# Variants of a nanobody against a MarR family regulator

The target was a MarR family transcriptional regulator from Enterobacterales: MQLMTFTELDVHIAETGRRSLATRLVFALADCLDARIQGIDLDDFEQLSGYTRTNIRAAASSLKDAGVIDIIYYRESDDGSGRSVLAESVGNRWVKQHYRLSRSIVELFKRS

The starting binder was a nanobody of 118 residues: QVQLVESGGGLVQPGGSLRLSCAASGFTNKYYGMTWVRQAPGKGPEWIAVIVGDISFNRTDSTKGRFTISRDNAKNTLYLQMTSLKPEDTALYYCAKLGFRLNQIAYRGPGTQVTVSS

In silico complex, binder last:
Amino acid sequence: MQLMTFTELDVHIAETGRRSLATRLVFALADCLDARIQGIDLDDFEQLSGYTRTNIRAAASSLKDAGVIDIIYYRESDDGSGRSVLAESVGNRWVKQHYRLSRSIVELFKRS
Amino acid sequence: QVQLVESGGGLVQPGGSLRLSCAASGFTNKYYGMTWVRQAPGKGPEWIAVIVGDISFNRTDSTKGRFTISRDNAKNTLYLQMTSLKPEDTALYYCAKLGFRLNQIAYRGPGTQVTVSS
Repeated sequence: MQLMTFTELDVHIAETGRRSLATRLVFALADCLDARIQGIDLDDFEQLSGYTRTNIRAAASSLKDAGVIDIIYYRESDDGSGRSVLAESVGNRWVKQHYRLSRSIVELFKRS
Repeated sequence: QVQLVESGGGLVQPGGSLRLSCAASGFTNKYYGMTWVRQAPGKGPEWIAVIVGDISFNRTDSTKGRFTISRDNAKNTLYLQMTSLKPEDTALYYCAKLGFRLNQIAYRGPGTQVTVSS
């Protein structure tokens, strides 16, 4: 497991081309971690931040590629139970995105 | 034991204001996500707003701009400030402690009734 530094995290945030959005997403995820919540959905972050879904998905994709966050794609089960099932990353409007801090970033924050 | 006790409900005229309180015990409020949810007869539950750490957001469009979630960590208490109340806001309002997901309730209180009527 490679250790990520705060300087590397800052570079990855800048590389999104959307520094304000990416910083806010990472900090919102840190607040979730402190509150024992695994992460935040795209829909909730849109409401929190006011950024567009297109910009959020672009920044999140860049952060995922850099190993800063994980993206989980899911949909609601069609059996009426209210349960969630994993989905492919296709751009289907019923497929939801869930963001979590990567293990590397969780480890980085624990060391600090 | 986890306990949530709501208060501040009652009968209010349209256009009025109320502040609901949710006293938490058995856990430290600031270390968990919290939410307000309302339940009206014949309707499904509506998630009003969520607070996690210092971030908060609304989940019901009809109350956005009128209802504000907040908390006082020193008092271990969650609030819902309600303004410009309408008859359609009549419901049982309850607070809840979230589990591991922002859409998962781990524990809810019994609720406080809000009735908006002239």

The site comprised a target loop, Arg36 to Ile40, and flanking helical residues including Ala28, Cys32, Asp44, Gln47 and Leu48. The binder's CDR1 and CDR3 met the loop, while CDR2 lay mainly against the helices. Numbering is sequential along each chain and follows no antibody scheme, and all mutations were in the binder. Every structure and every gain, loss or tie described here was computed rather than measured.

1. Asn29Val changed a CDR1 residue that had no steady contact with the target. It was predicted to enhance binding over the start and became the best design so far. Val29 made no steady contact either, and binder Val52 lost its packing against target Ile37, so the contacts did not explain the gain.

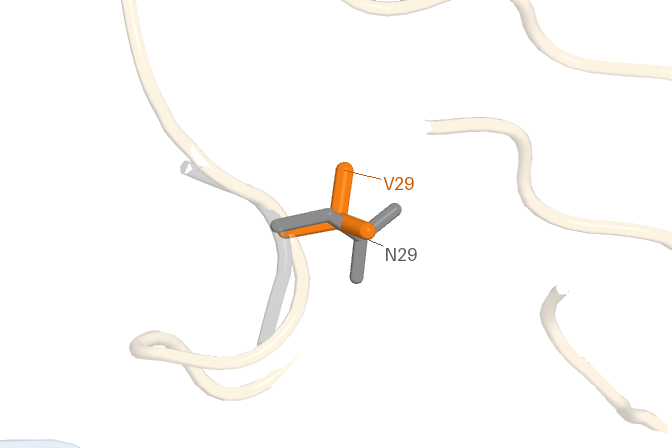
Asn29Val is shown with the old side chain gray and the new one orange; target residues, blue in the close-ups, are too distant to appear here. In every panel, a dashed line is a polar contact in that particular model; a bond that most other predictions lack is treated as absent in the text.

2. Leu102Ile altered a CDR3 side chain that rested against target Ile37 and Ile40. It made the modelled binding far worse and was dropped. The binder could no longer be placed reliably. Since the two residues are similarly hydrophobic, the likely problem was shape, with isoleucine branching closer to the backbone.

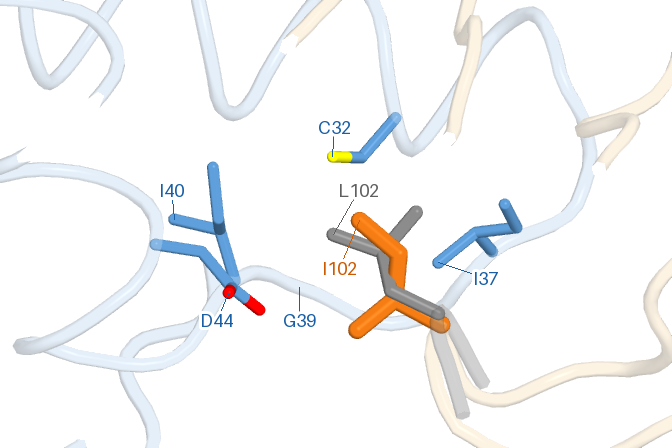
Leu102Ile is shown with target Cys32, Ile37, Gly39, Ile40 and Asp44.

3. Asp54Gly removed a CDR2 side chain from a position that only grazed target Asp31. The complex was expected to form more readily, and this became the best design so far, with Val29 retained. Gly54 made a backbone hydrogen bond to target Asp31, and binder Val52 regained its contact with target Ile37. Removing one of two neighbouring negative charges, along with glycine's flexibility, probably allowed a closer approach.

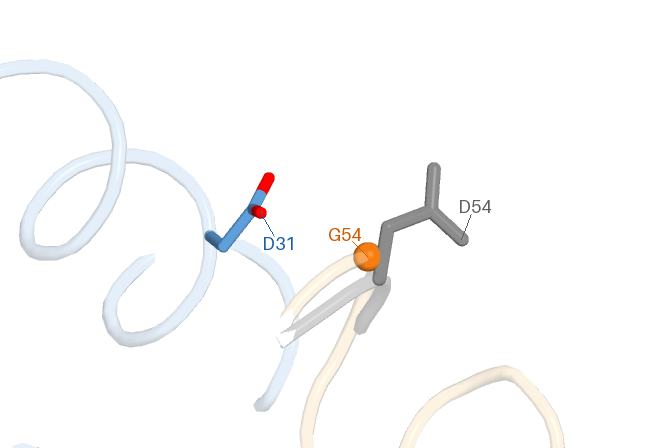
Asp54Gly is shown beside target Asp31.

4. Phe100Trp enlarged a CDR3 residue that lay against target Gln38 and shared a backbone-to-backbone hydrogen bond with it. Predicted recognition was far poorer than in the best design so far, and phenylalanine stayed. Trp100 kept both interactions, so the contacts offered no explanation, although the larger ring may have been hard to accommodate.

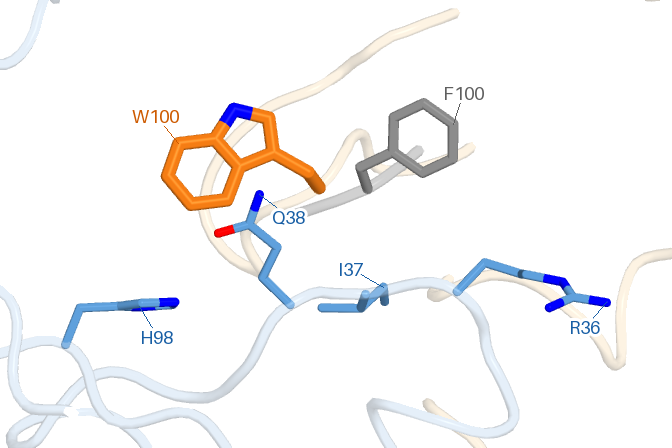
Phe100Trp is shown with target Arg36, Ile37, Gln38 and His98.

5. Arg59Asn replaced the CDR2 arginine that formed a salt bridge with target Asp44. The variant was predicted to underperform the best design so far by a wide margin and was set aside. No dependable binding arrangement emerged. A short, neutral amide presumably had neither the reach nor the charge to pair with that carboxylate.

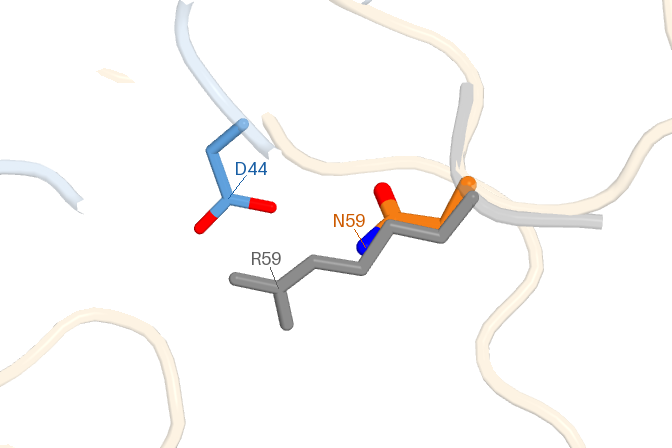
Arg59Asn is laid onto the earlier design's pose, beside target Asp44.

6. Phe57Gln exchanged the CDR2 ring that packed against target Asp44, Gln47 and Leu48 for a polar side chain. The computed effect on binding was strongly negative, and the mutation was dropped. The complex could not be modelled with confidence. Glutamine probably could not replace the broad, nonpolar face that had covered this helical patch.

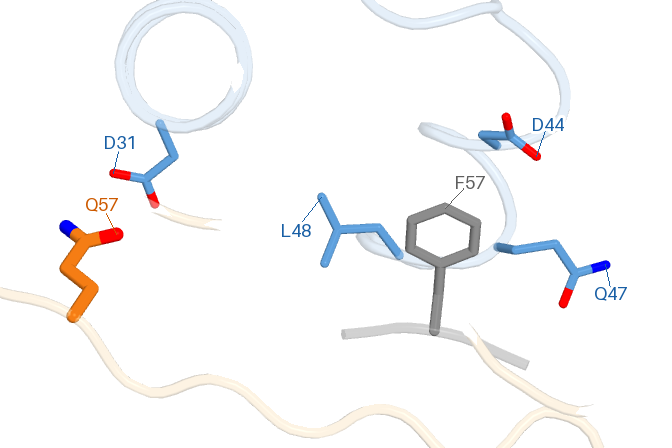
Phe57Gln is laid onto the earlier design's pose, with target Asp31, Asp44, Gln47 and Leu48.

7. Arg59Glu reversed the charge of the binder's salt-bridge partner for target Asp44. The prediction was sharply reduced binding, so arginine stayed. There was no reliable structure to inspect. Glutamate might repel Asp44, but neutral asparagine had also fared badly, which pointed to loss of the arginine as the shared cause.

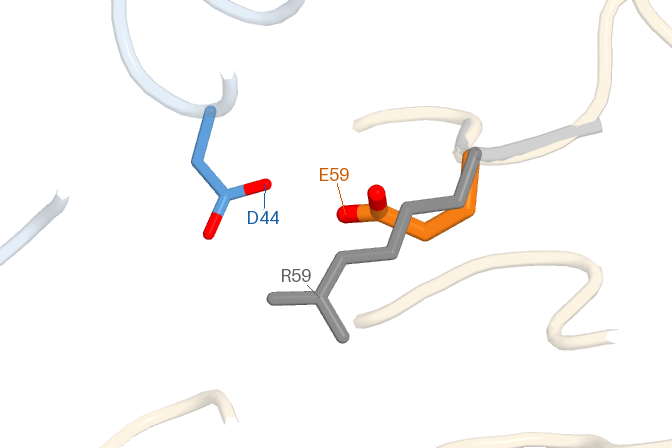
Arg59Glu is superimposed on the earlier design's pose, beside target Asp44.

8. Leu102Thr put a smaller, more polar residue where leucine had contacted target Ile37 and Ile40. The design was predicted to bind far worse and was not kept. Thr102 only brushed target Ile37, Gly39 and Asp44, while binder Phe57 gained packing against target Ile40. Lost hydrophobic contact probably mattered, and threonine also shares the early branching of isoleucine.

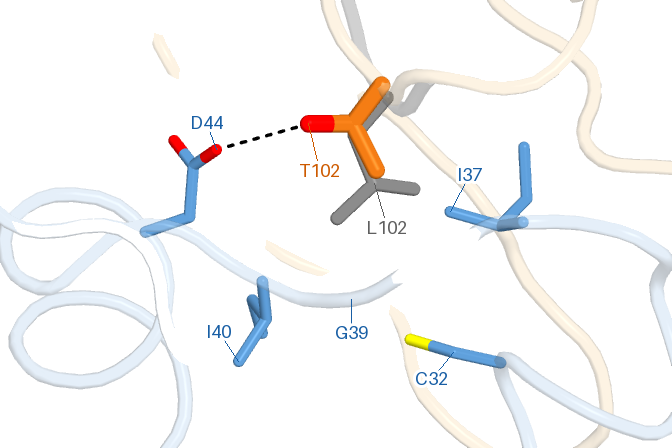
Leu102Thr is shown among target Cys32, Ile37, Gly39, Ile40 and Asp44.

9. Phe57Arg substituted a long, positive side chain for the ring lying on target Asp44, Gln47 and Leu48. The complex was expected to form much less readily, and the mutation was discarded. The binder's position was left uncertain. Any attraction to target Asp44 apparently could not make up for the lost aromatic packing.

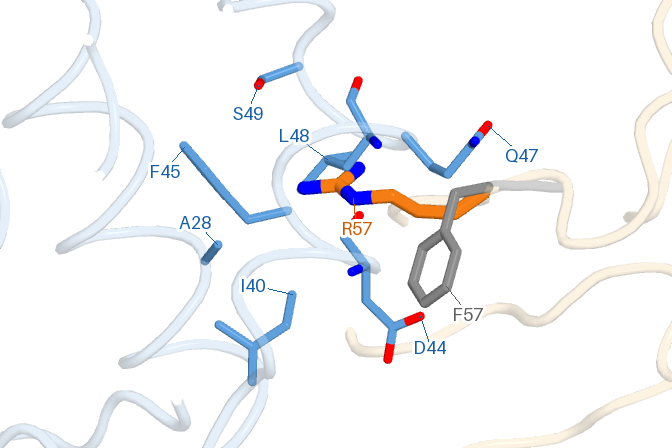
Phe57Arg is laid onto the earlier design's pose, with target residues including Ile40, Asp44, Gln47 and Leu48.

10. Phe100Tyr added a hydroxyl to the CDR3 residue that engaged target Gln38 through packing and a backbone hydrogen bond. Predicted recognition was about equal to that of the best design so far, which remained unchanged. Tyr100 preserved both interactions, suggesting that the hydroxyl was tolerated but added little.

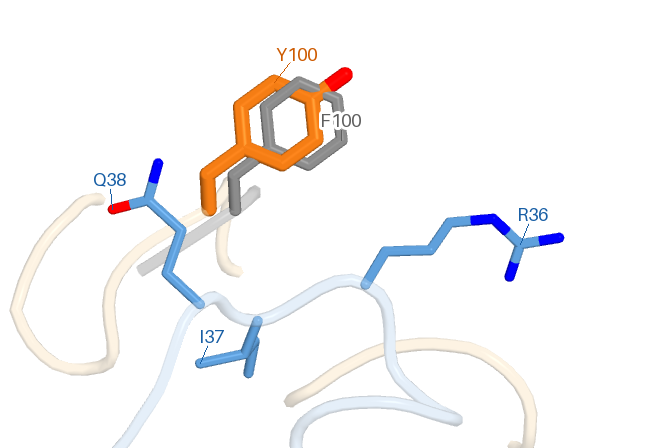
Phe100Tyr is shown with target Arg36, Ile37 and Gln38.

11. Gln104Asn shortened a CDR3 residue that made no consistent contact with the target. In the prediction it fell far behind the best design so far, and glutamine was retained. No convincing complex was obtained. Direct contacts did not account for this, though Gln104 may have helped support the conformation of CDR3.

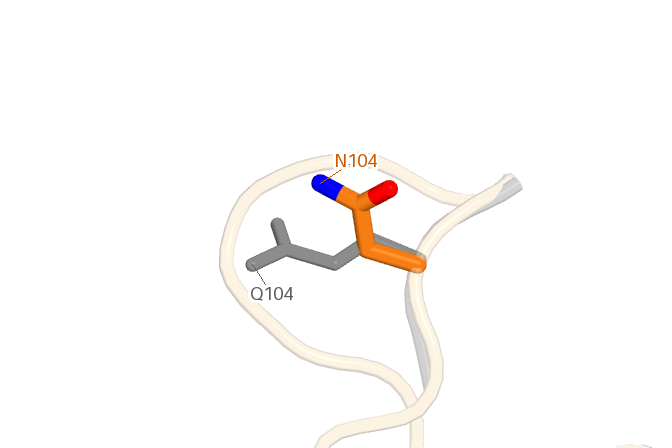
Gln104Asn is laid onto the earlier design's pose, with no target residue near enough to draw.

12. Tyr31Asp changed the CDR1 residue whose backbone hydrogen bonded to target Arg36. The computed effect on binding was positive, and the mutation joined Val29 and Gly54 in the best design so far. The binder's new Asp31 kept the same hydrogen bond. Its negative charge may have complemented Arg36, although no salt bridge appeared.

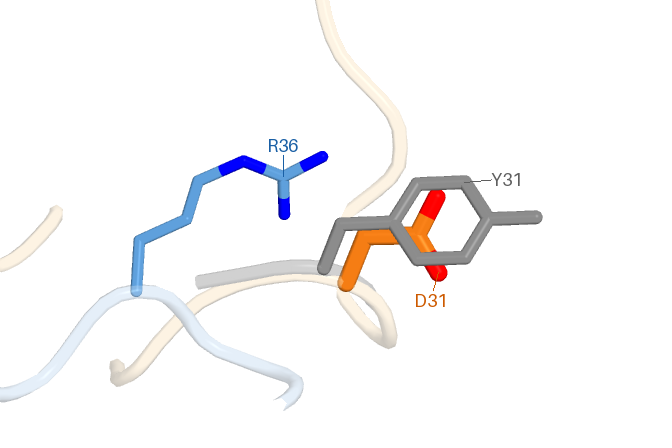
Tyr31Asp in the binder is shown beside target Arg36.

13. Phe57Arg was tried again, now alongside Tyr31Asp, at the ring that still covered target Asp44, Gln47 and Leu48. Predicted binding dropped steeply, and phenylalanine stayed. Once more the binder could not be placed with confidence, suggesting that the gain in CDR1 had not relieved the need for this ring.

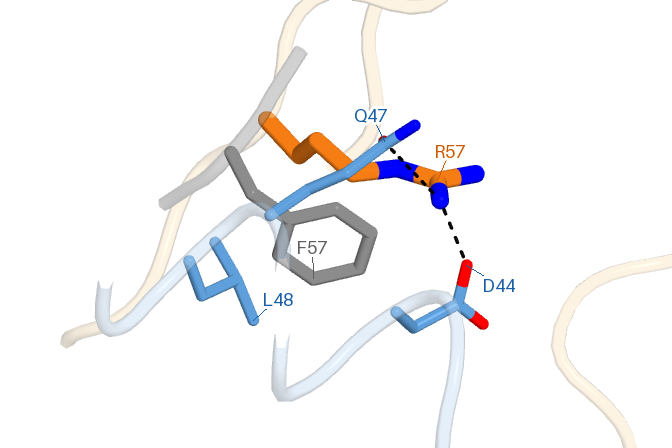
Phe57Arg is shown with target Asp44, Gln47 and Leu48.

14. Leu102Met introduced an unbranched hydrophobic side chain where leucine met target Ile37 and Ile40. The design was modelled to bind about as well as the best design so far and was not carried forward. Met102 kept both contacts, and binder Phe100 recovered packing against target Gln38. Flexible methionine could probably fill leucine's space in a way that isoleucine and threonine could not.

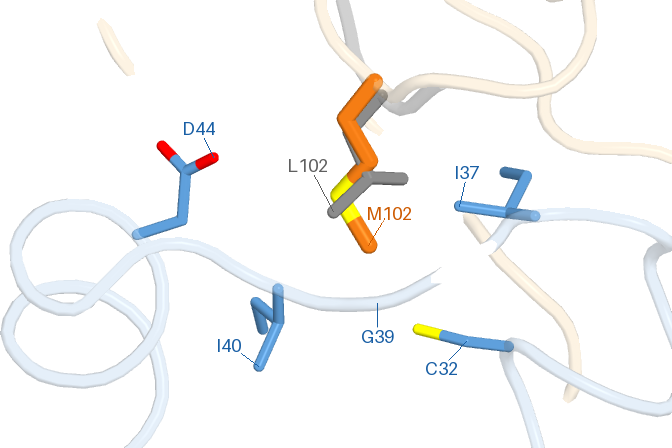
Leu102Met is shown with target Cys32, Ile37, Gly39, Ile40 and Asp44.

15. Phe100Leu removed the ring from a residue that now leaned on target Arg36 while pairing its backbone with that of target Gln38. The complex was expected to form about as readily, and phenylalanine was kept. Leu100 held the hydrogen bond but lost the Arg36 packing, so an aromatic ring seemed dispensable here.

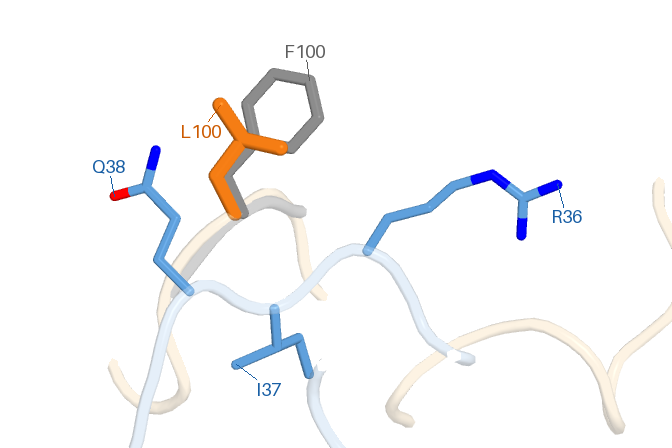
Phe100Leu is shown beside target Arg36, Ile37 and Gln38.

16. Arg101Val replaced a CDR3 residue in only light contact with target Ile37 and Gln38. Predicted recognition was poorer than in the best design so far, and the mutation was dropped. Val101 touched the same residues just as lightly, leaving the loss unexplained. Binder Arg101 had been close to target Arg100 in the starting design, yet removing that like charge brought no net benefit.

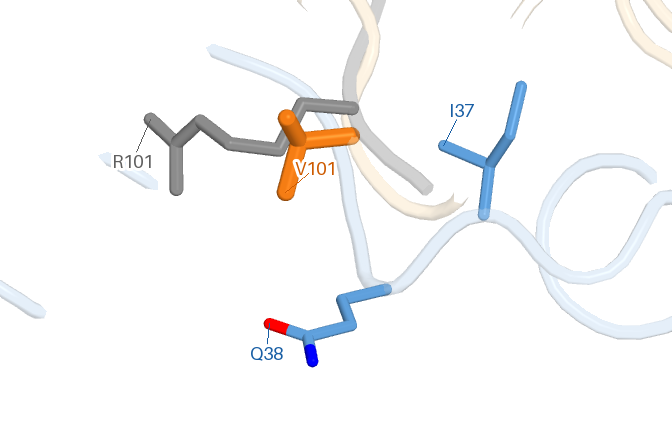
Arg101Val is shown with target Ile37 and Gln38.

17. Ser56Thr added a methyl group to a CDR2 residue that skimmed target Leu48. The variant roughly matched the best design so far in predicted binding and was not adopted. Thr56 remained in marginal contact with Leu48. Target Gln47 gained a backbone hydrogen bond from binder Asn58 but lost its packing with binder Phe57 and its hydrogen bond with framework Lys64. Binder Phe100 also picked up packing against target Gln38, and these changes may have cancelled out.

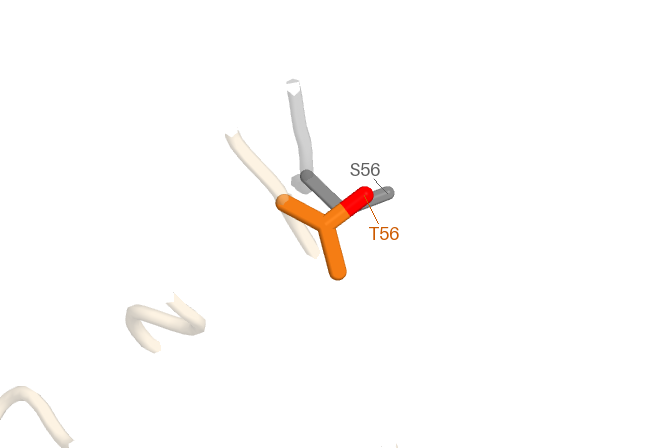
Ser56Thr is shown with no target residue close enough to draw.

18. Leu98Thr placed a shorter, polar side chain at a CDR3 position that packed against target Ile37. The computed effect on binding was negative, so leucine stayed. Thr98 scarcely reached Ile37, and binder Leu102 lost its packing against target Ile40. The two leucines therefore seemed to work together as one hydrophobic surface.

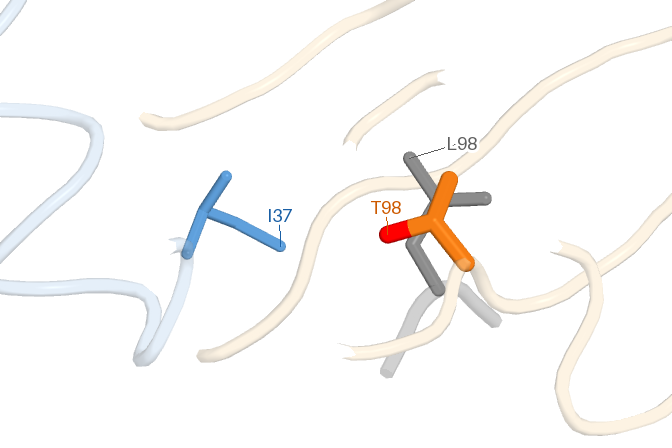
Leu98Thr is shown beside target Ile37.

19. Phe57Pro replaced the CDR2 ring that rested on target Asp44, Gln47 and Leu48. It was predicted to reduce binding greatly and was discarded. No trustworthy model of the complex resulted. As with glutamine and arginine, loss of the aromatic face was the likely cause, and proline may also have distorted the backbone.

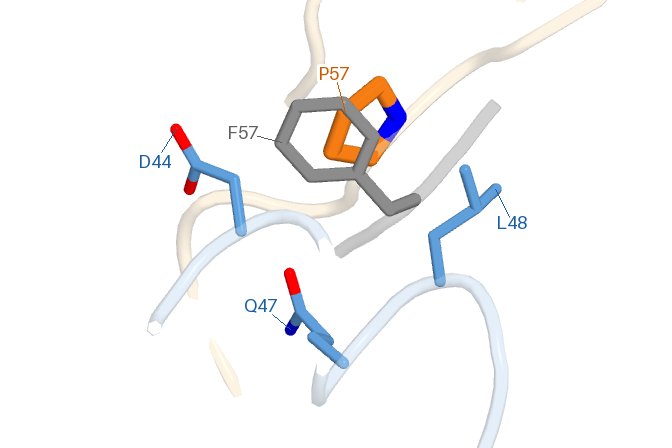
Phe57Pro is shown with target Asp44, Gln47 and Leu48.

The best design overall was Asn29Val + Tyr31Asp + Asp54Gly: QVQLVESGGGLVQPGGSLRLSCAASGFTVKDYGMTWVRQAPGKGPEWIAVIVGGISFNRTDSTKGRFTISRDNAKNTLYLQMTSLKPEDTALYYCAKLGFRLNQIAYRGPGTQVTVSS

It was predicted to bind far better than the start, and its interface was modelled with moderate confidence.

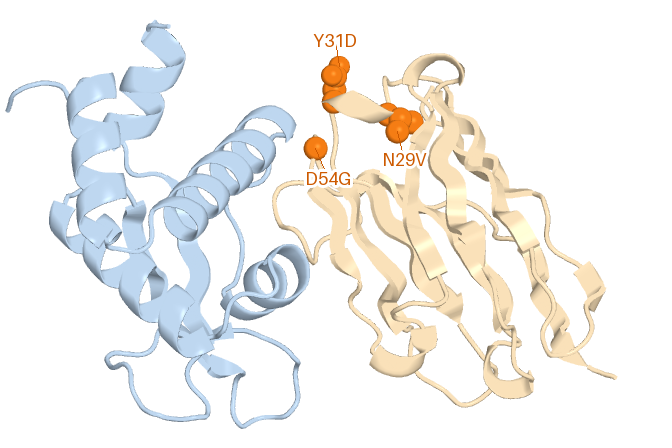
The whole final complex is shown with the target pale blue, the binder pale orange and the side chains that differ from the start as orange spheres.

On the target's helices, the predictions favored an aromatic ring at binder position 57, covering Asp44, Gln47 and Leu48, and an arginine at 59 to pair with Asp44. Glycine suited position 54 better than aspartate, opposite target Asp31. Binder Tyr32, Val52, Ile55 and Lys64 also contributed contacts across the site but were never varied.

Along the target's loop, the predictions favored leucines at binder positions 98 and 102, against Ile37 and, for the latter, Ile40, with methionine an equal alternative at 102. Position 100 paired its backbone with target Gln38 and accepted phenylalanine, tyrosine or leucine. In CDR1, aspartate was preferred at 31, near target Arg36, and valine at 29 for no evident structural reason.

The predictions argued against losing the ring at binder position 57 or the arginine at 59, and against threonine at 98, tryptophan at 100 and beta-branched residues at 102. They also favored keeping binder Arg101 and Gln104, so having little or no contact with the target did not make a residue safe to change.